The target is a DUF3168 domain-containing protein from Paenibacillus, or possibly one domain of it. Its binding site is a face of beta strands, bordered by loops and part of a helix.

Target sequence: MFIDLKTDIRQALLNNAALFSLLEGPHVYPLVSPDASLKTYITFQEITNFDNNFASDKALSSEIHFHFDIWTPYNTGPIATEVDRTMEEQKFFRASAQDGYDSTSQSFRKILRYKTIKLGG

The starting design, a 76-residue minibinder: NEELPEIEELFERFRRRKFPPDETYEEYVEEAERFVERIQRRMREAGASEEEEFRVGRKVQEVAREQYHRQVRANQ

Backbone model:
Amino acid sequence: MFIDLKTDIRQALLNNAALFSLLEGPHVYPLVSPDASLKTYITFQEITNFDNNFASDKALSSEIHFHFDIWTPYNTGPIATEVDRTMEEQKFFRASAQDGYDSTSQSFRKILRYKTIKLGG
Amino acid sequence: NEELPEIEELFERFRRRKFPPDETYEEYVEEAERFVERIQRRMREAGASEEEEFRVGRKVQEVAREQYHRQVRANQ
């Protein structure tokens, strides 16, 4: 039986007081914001590249990836810094970061990808 | 590389999903996440690259935003 990592990661982000202050509230949501009027918020997806069945010659380990989208009309940098801090504490490392601009919402978007390897599978 | 037609069919089914009027945000997210898990399992079985998984994840977010926004507007 596995632990619901999405819940743990969301709570860890919400417990980061600096991040909470930058977002001006608990604005970390799975997939989509419940409130279309929010300007600054984070959405996330858990990417499960492995299950408990091994179909390859790889070692007995599991990879779990998280993708975060930071949305803001302001500066994504301070928010990304606090996401990095929290994810490092959770034993993830950042695999990539991509900047973007969404003309429809007139917002900057920063996409962060994190990975972890869970030993013992 | 034939996973793209199957993935597109899954997206079409998800896009055509009709919301129950009382569905909560949390219930929507649970259903959407099951769809995401199904998509990603199919991509892994087909040997999709991490770049392709990333691209599909972006499309999932776009579809979810449009779908949920349509539902919120319809309930107003």

The binder meets the site with helices 2 and 3. All structures and outcomes here are model predictions, untested by experiment. Each trial alters the template, meaning the best design so far. Substituted residues belong to the binder, and the partners they touch belong to the target.

Q40 in helix 2 rests against target I47, while E53 and E62 in helix 3 have no lasting partners. Are Q40→Y, E53→I and E62→D predicted to make a better or a worse binder? A better one, which becomes the template. Y40 keeps I47 and hydrogen-bonds to Q45, I53 meets I47 and F50, and D62 forms a salt bridge with R109. Both hydrophobic burial and charge pairing may help, though their shares cannot be separated.

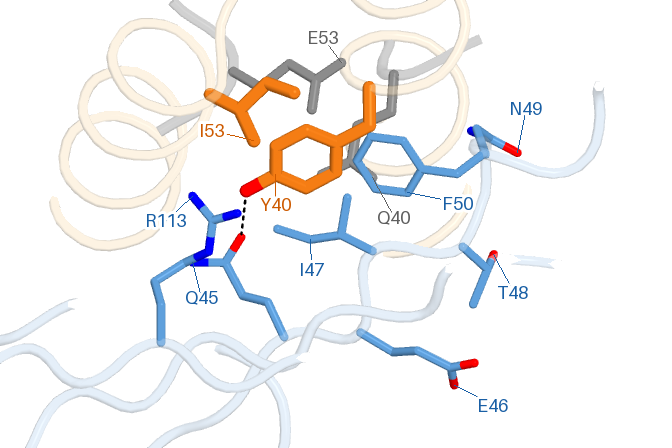
Q40→Y and E53→I near target Q45, I47 and F50, with old side chains gray, new ones orange and target residues blue. In every panel, a dashed line is a polar contact in that particular model; the discussion ignores those that don't recur across predictions.

A32 in helix 2 grazes target L31; R65 in helix 3 lies against W71 and pairs with D102. Does the A32→Y, R65→Q variant bind more tightly than the template in the model? No, less tightly. Y32 gains fuller contact with L31, but Q65 trades both partners for V32. Losing arginine's reach and charge may outweigh the added packing.

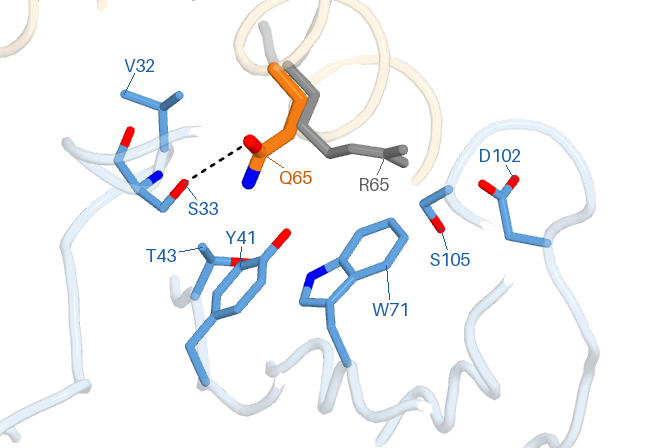
R65→Q with target V32, W71 and D102.

E33 in helix 2 pairs with target K6 and touches L31. In helix 3, R58 touches I111 near the like-charged R109, and V60 touches Q45. Would E33→K, R58→F and V60→A change predicted binding? Yes, it becomes far weaker. The binder docks differently, with K33 near R109, F58 against K6, P30 and F44, and A60 unengaged. Reversing the charge opposite K6 may disfavor the original arrangement.

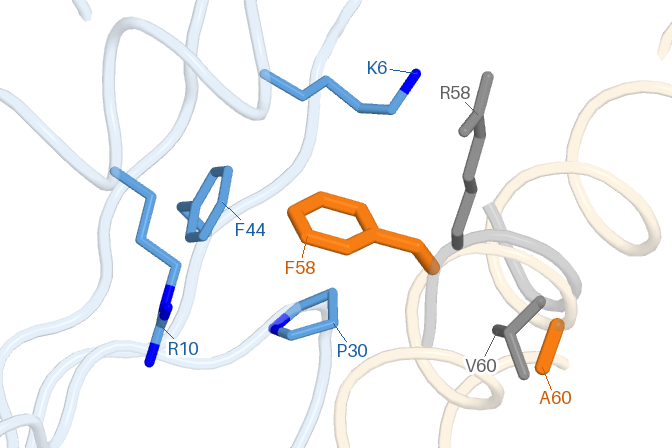
R58→F and V60→A with target K6, P30 and F44, the template overlaid on the variant's pose.

R44 in helix 2 leans on target F50, E33 on K6 and L31, and V60 on Q45. With E33→S, R44→G and V60→I, is the binder expected to become less sticky? No, about equally sticky. I60 preserves the Q45 contact, while S33 only skims L31, and G44 skims N49 and F50. Both the K6 salt bridge and the R44 side chain appear dispensable here. The template stays.

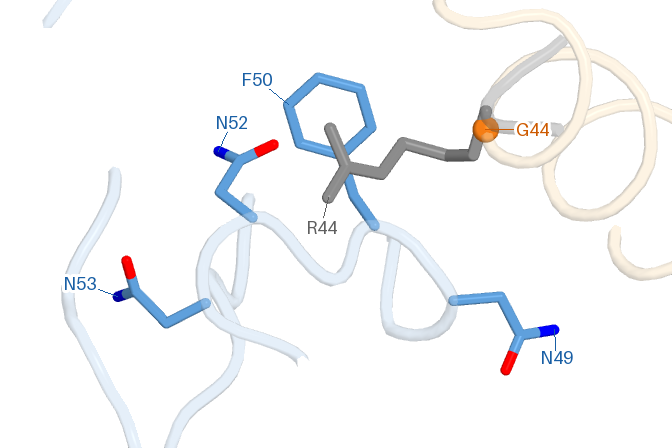
R44→G beside target N49 and F50.

V36 in helix 2 contacts target L31, R58 contacts I111, and A64 in helix 3 brushes L31 and V32. Do V36→T, R58→Q and A64→R give a better or a worse computed binder? A far worse one. Q58 keeps I111 and R64 presses against L31, but T36 leaves L31 and scarcely reaches Q45. A polar group and a bulky charge may be poor neighbors for this hydrophobic loop.

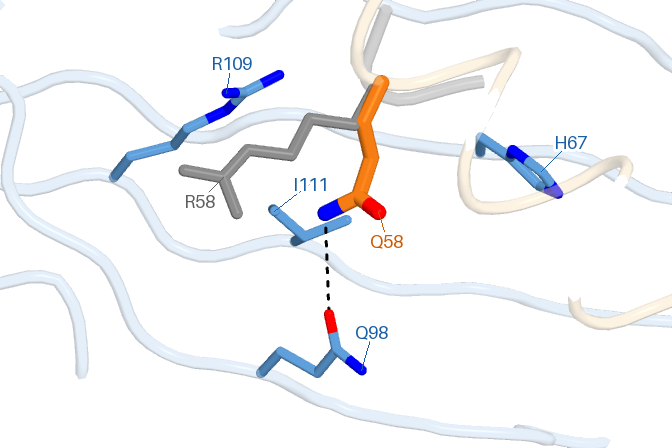
R58→Q near target R109 and I111.

A32 and E33 adjoin target L31, with E33 also bridging to K6. E50 in helix 3 touches H65 and pairs with K115, close to the acidic E63. Is the A32→D, E33→N, E50→V variant predicted to bind more tightly? No, far less tightly. D32 and N33 hardly reach L31, and V50 retains only H65. Since losing the K6 bridge is tolerated with serine, likelier causes are the lost K115 bridge and an acid beside L31.

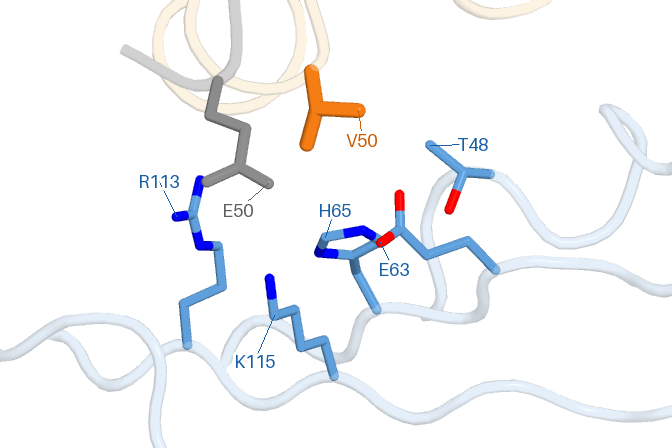
E50→V among target E63, H65 and K115.

Y68 in helix 3 covers target V32 and P34, while A32 grazes L31 and R58 touches I111. Would A32→E, R58→H and Y68→P alter modelled binding? Yes, it weakens greatly. H58 keeps I111 and adds H67 and a hydrogen bond to Q98, but E32 only skims the loop and P68 loses it. Proline removes an aromatic surface and probably distorts the helix.

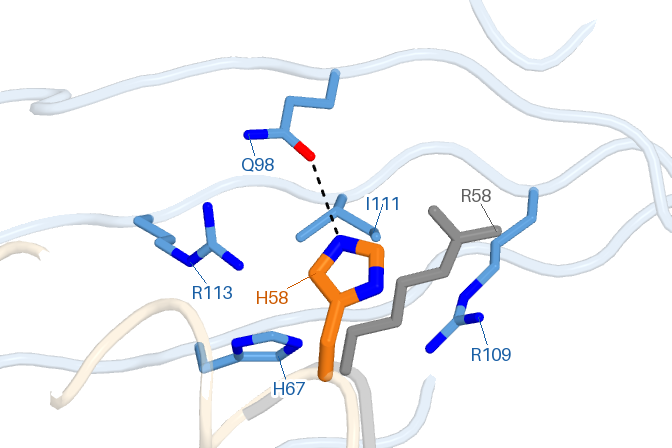
R58→H with target H67, Q98 and I111.

E33 and R65 form salt bridges with target K6 and D102, respectively. With E33→K and R65→E, does the model make the binder less sticky? Yes, much less sticky. It shifts so that K33 lies against L31 and V32 and E65 pairs with K6. The swap roughly preserves net charge, suggesting that the placement of charges is what counts.

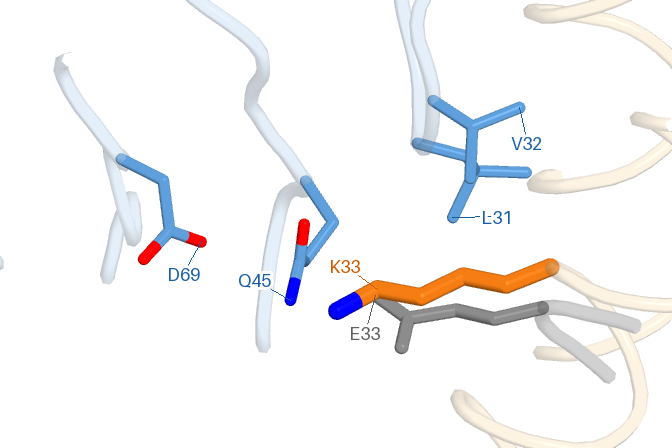
E33→K with target L31 and V32, the template overlaid on the variant's pose.

E27 in helix 2 has no regular partner. In helix 3, the G57 backbone hydrogen-bonds to target Q45, and H69 touches A36. Are E27→Q, G57→A and H69→Q predicted to improve or worsen the binder? Neither; it stays comparable, and the template is unchanged. A57 keeps the backbone bond and adds H67, while neither glutamine engages the target. There seems to be room for a methyl group at 57.

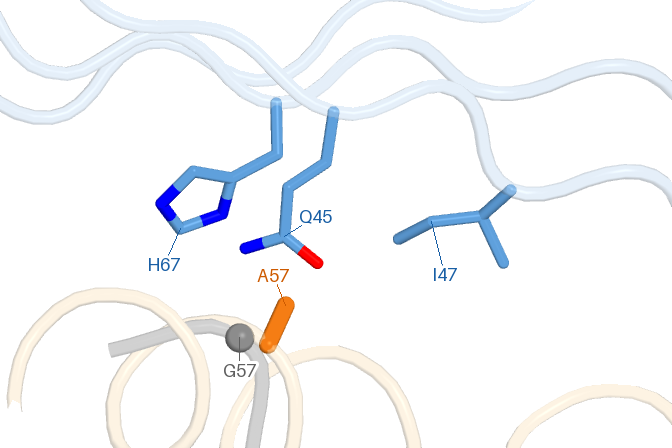
G57→A beside target Q45 and H67.

A32 lies at the edge of target L31, E33 pairs with K6, and R44 touches F50. Does the A32→P, E33→K, R44→Y variant bind more tightly in the model? No, far less tightly. In a changed orientation, P32 grazes L31, K33 meets L31 and V32, and Y44 reaches Y29, P34 and D35. Proline within a helix and repulsion from K6 are both plausible causes.

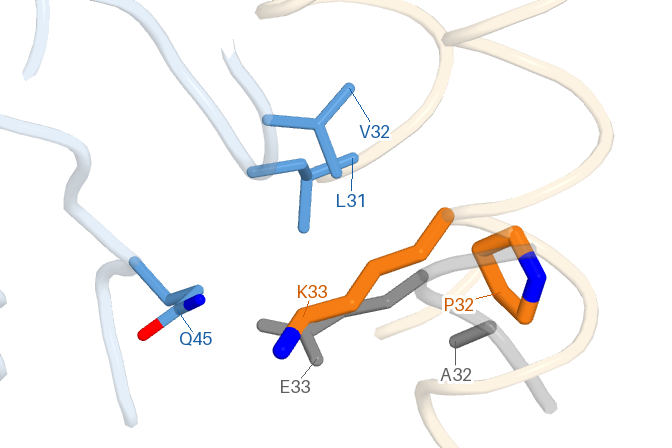
E33→K and A32→P near target L31 and V32, the template overlaid on the variant's pose.

Binder F54 in helix 3 nestles among target S96, Q98, I111 and R113; R58 touches I111, and R65 engages W71 and D102. Would F54→S, R58→M and R65→Y change expected binding? Yes, it becomes much weaker. The binder relocates, placing S54 and M58 by R10, and Y65 on T48 and F50. Serine is probably too small to replace a hydrophobic anchor on the strands.

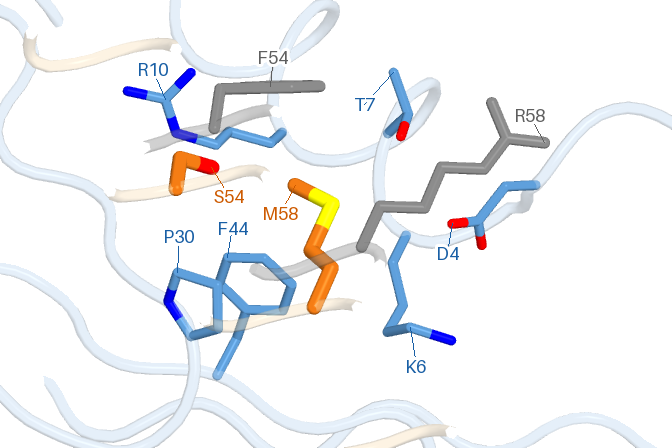
R58→M and F54→S with target K6, T7, R10 and P30, the template overlaid on the variant's pose.

Y40 touches target I47 and hydrogen-bonds to Q45, while R58 touches I111 beside R109. With Y40→M and R58→L, is the binder predicted to be less sticky? No, about equally sticky, so the template stands. M40 keeps I47 and L58 keeps I111. Relief of repulsion from R109 may offset the lost tyrosine hydrogen bond.

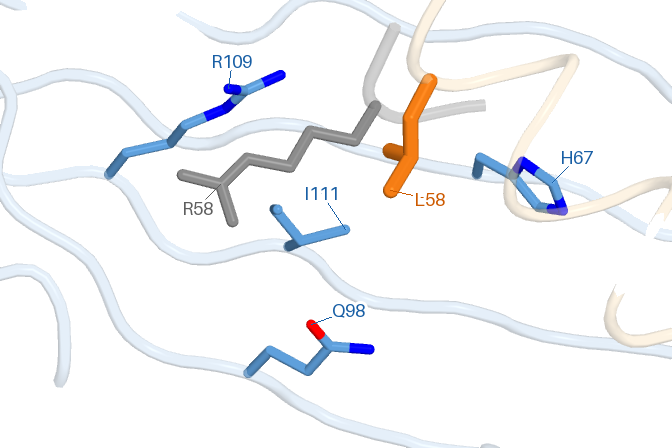
R58→L near target R109 and I111.

R44 rests on target F50, and R58 still sits by I111 and R109. Do R44→L and R58→G make a better or a worse binder in the model? A better one, and both substitutions enter the template. L44 contacts N49 and F50, and the G58 backbone hydrogen-bonds to R109. Binder F54 also gains target H67 and A97. Removing both bulk and positive charge at 58 may let helix 3 settle closer, although leucine could contribute too.

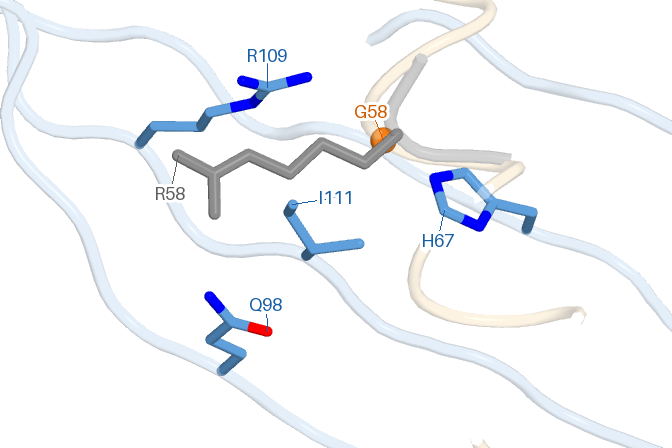
R58→G with target Q98, R109 and I111.

Y25 in helix 2 hydrogen-bonds to the backbone of target P30 and V32 and covers V32 and P34. E50 pairs with K115, and R65 touches W71. Is the Y25→H, E50→D, R65→N variant expected to bind more tightly? No, far less tightly. The binder repositions, with H25 on I47, D50 just reaching P26, and N65 bonded to the E46 backbone. The shorter side chains may fail to span their original gaps.

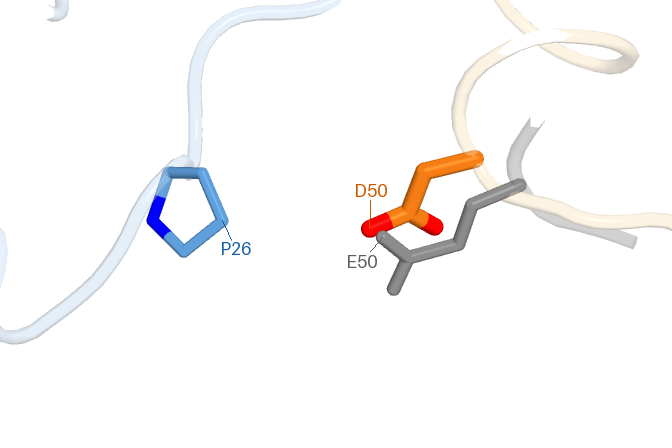
E50→D near target P26, the template overlaid on the variant's pose.

L44 contacts target N49 and F50. H69 touches A36 and bonds to the S33 backbone, while V72, further along helix 3, lacks a partner. Would L44→I, H69→Y and V72→L affect computed binding? Yes, it is far weaker. The binder sits differently, with I44 on P34, Y69 against T48, F50 and D51, and L72 brushing D51. These contacts do not explain why it moves.

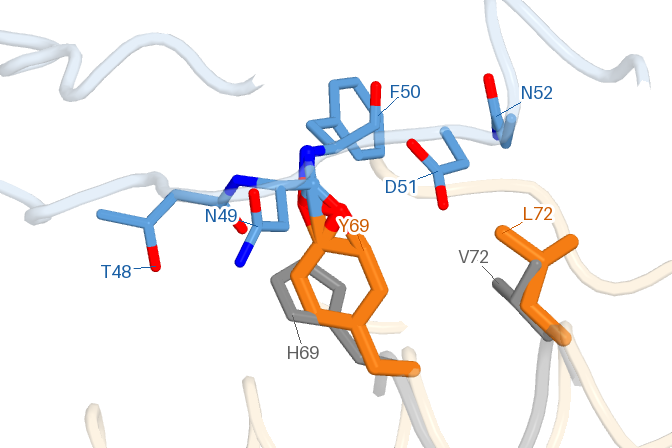
H69→Y and V72→L with target T48, F50 and D51, the template overlaid on the variant's pose.

E33 engages target K6 and L31, and Y40 engages Q45 and I47. With E33→D and Y40→F, does the modelled binder become less sticky? Yes, less sticky. D33 keeps the salt bridge but loses L31, and F40 keeps I47 but lacks the hydroxyl for Q45. Binder Q61 also loses its bond to the L31 backbone. Small losses, some tolerated in other combinations, may add up here.

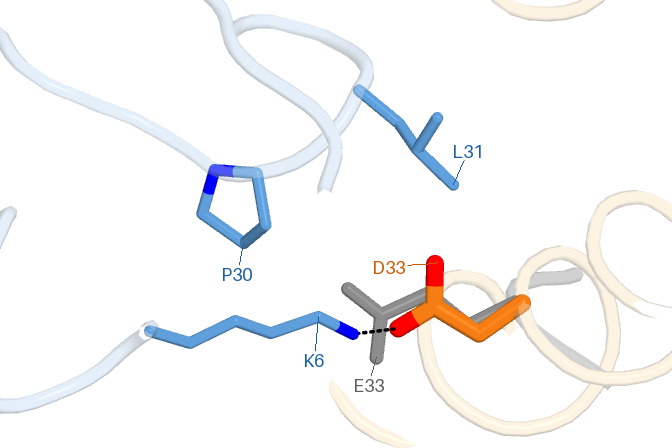
E33→D beside target K6 and L31.

Y25 holds the target loop around V32, and I53 now only grazes I47. Q61 in helix 3 touches T43 and D69 and hydrogen-bonds to W71 and the L31 backbone. Are Y25→W, I53→W and Q61→R predicted to give a better or a worse binder? A worse one. W25 stays on the loop without the P30 hydrogen bond, and W53 makes only glancing contacts. R61 bonds to Q45 and pairs with D69, but approaches the positive R109. That repulsion and the lost hydrogen bonds may outweigh the new salt bridge.

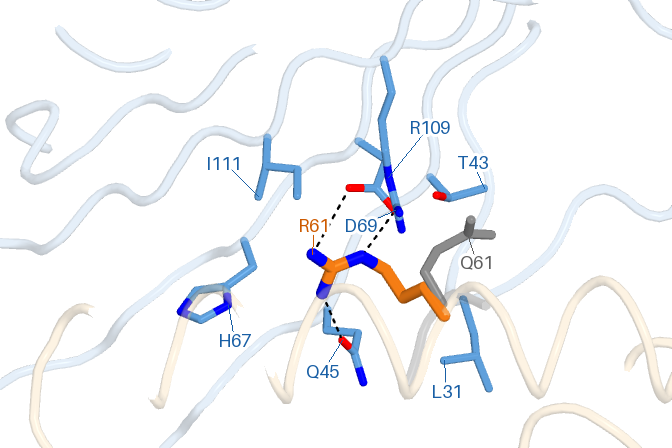
Q61→R among target Q45, D69 and R109.

I53 skims target I47, binder F54 spreads across the strands around Q98 and I111, and D62 pairs with R109. Does the I53→L, F54→I, D62→S variant bind more tightly in the model? Yes, more tightly, and it becomes the template. L53 lies against R113, I54 contacts S96, A97, Q98, I111 and R113, and S62 hydrogen-bonds to R109. Binder E50 also leaves the like-charged target E63 and bonds to S96. The gain may reflect a better fit along this stretch of helix.

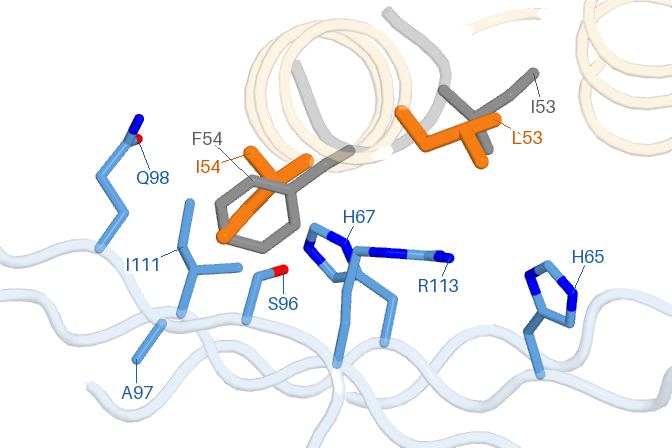
F54→I and I53→L with target S96, Q98, I111 and R113.

The G58 backbone bonds to target R109, and V60 rests against Q45. Would G58→Y and V60→Q change predicted binding? Yes, it becomes far weaker. Y58 lies on R109 and I111 without the backbone bond, Q60 finds no stable partner, and binder I54 loses target S96 and A97. The large ring may wedge the helix away from the strands.

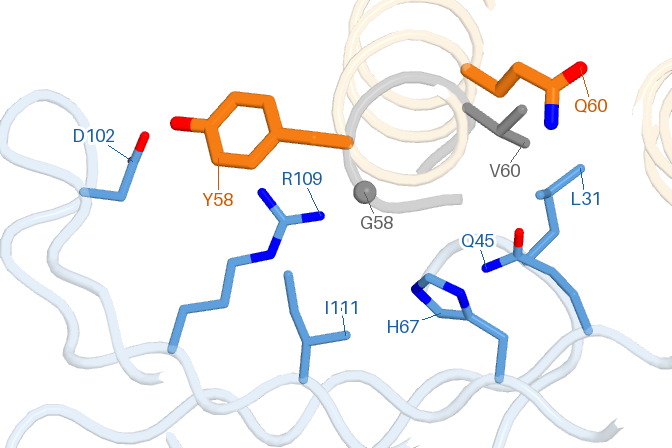
G58→Y and V60→Q near target Q45, R109 and I111.

The best design overall carries Q40→Y, R44→L, E53→L, F54→I, R58→G and E62→S, and is predicted to bind far better than the start.

Its sequence: NEELPEIEELFERFRRRKFPPDETYEEYVEEAERFVERIYRRMLEAGASEEELIRVGGKVQSVAREQYHRQVRANQ

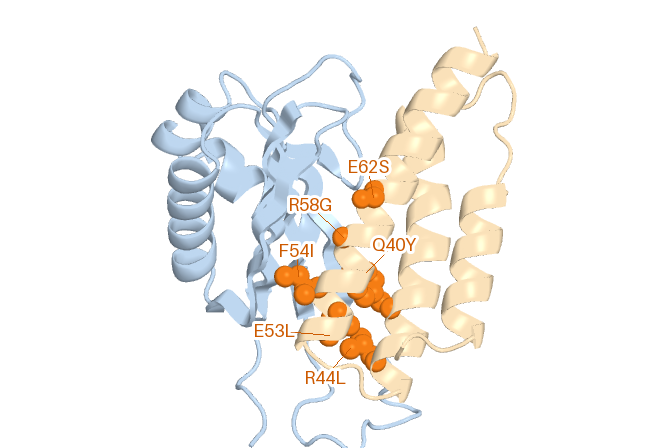
The final complex, with the target pale blue, the binder pale orange and side chains that differ from the start as orange spheres.

The predictions favor a binder that holds both the target's P30–P34 loop and its strands. At the loop, they favor tyrosines at binder positions 25 and 68, supported by Y28 and V29, with small or nonpolar residues at 32, 36 and 64. In the center, they favor a neutral hydrogen-bonding Q61, a long R65 against target W71, and valine or isoleucine at 60 against Q45. Binder Y40 supplies both packing on I47 and a hydrogen bond to Q45, and L44 covers N49.

Along the strands, the preferred pattern is aliphatic side chains at binder 53 and 54, glutamate at 50 facing target R113 and K115, glycine or alanine at 57, glycine at 58, and a small hydrogen-bond acceptor at 62 for R109. The predictions discourage lysine at 33 opposite target K6, positive charge near R109, prolines within the helices, aromatic rings at 58, and shortening the side chains at 25, 50 and 65. Because every trial combines substitutions, each of these preferences is an inference from the combinations.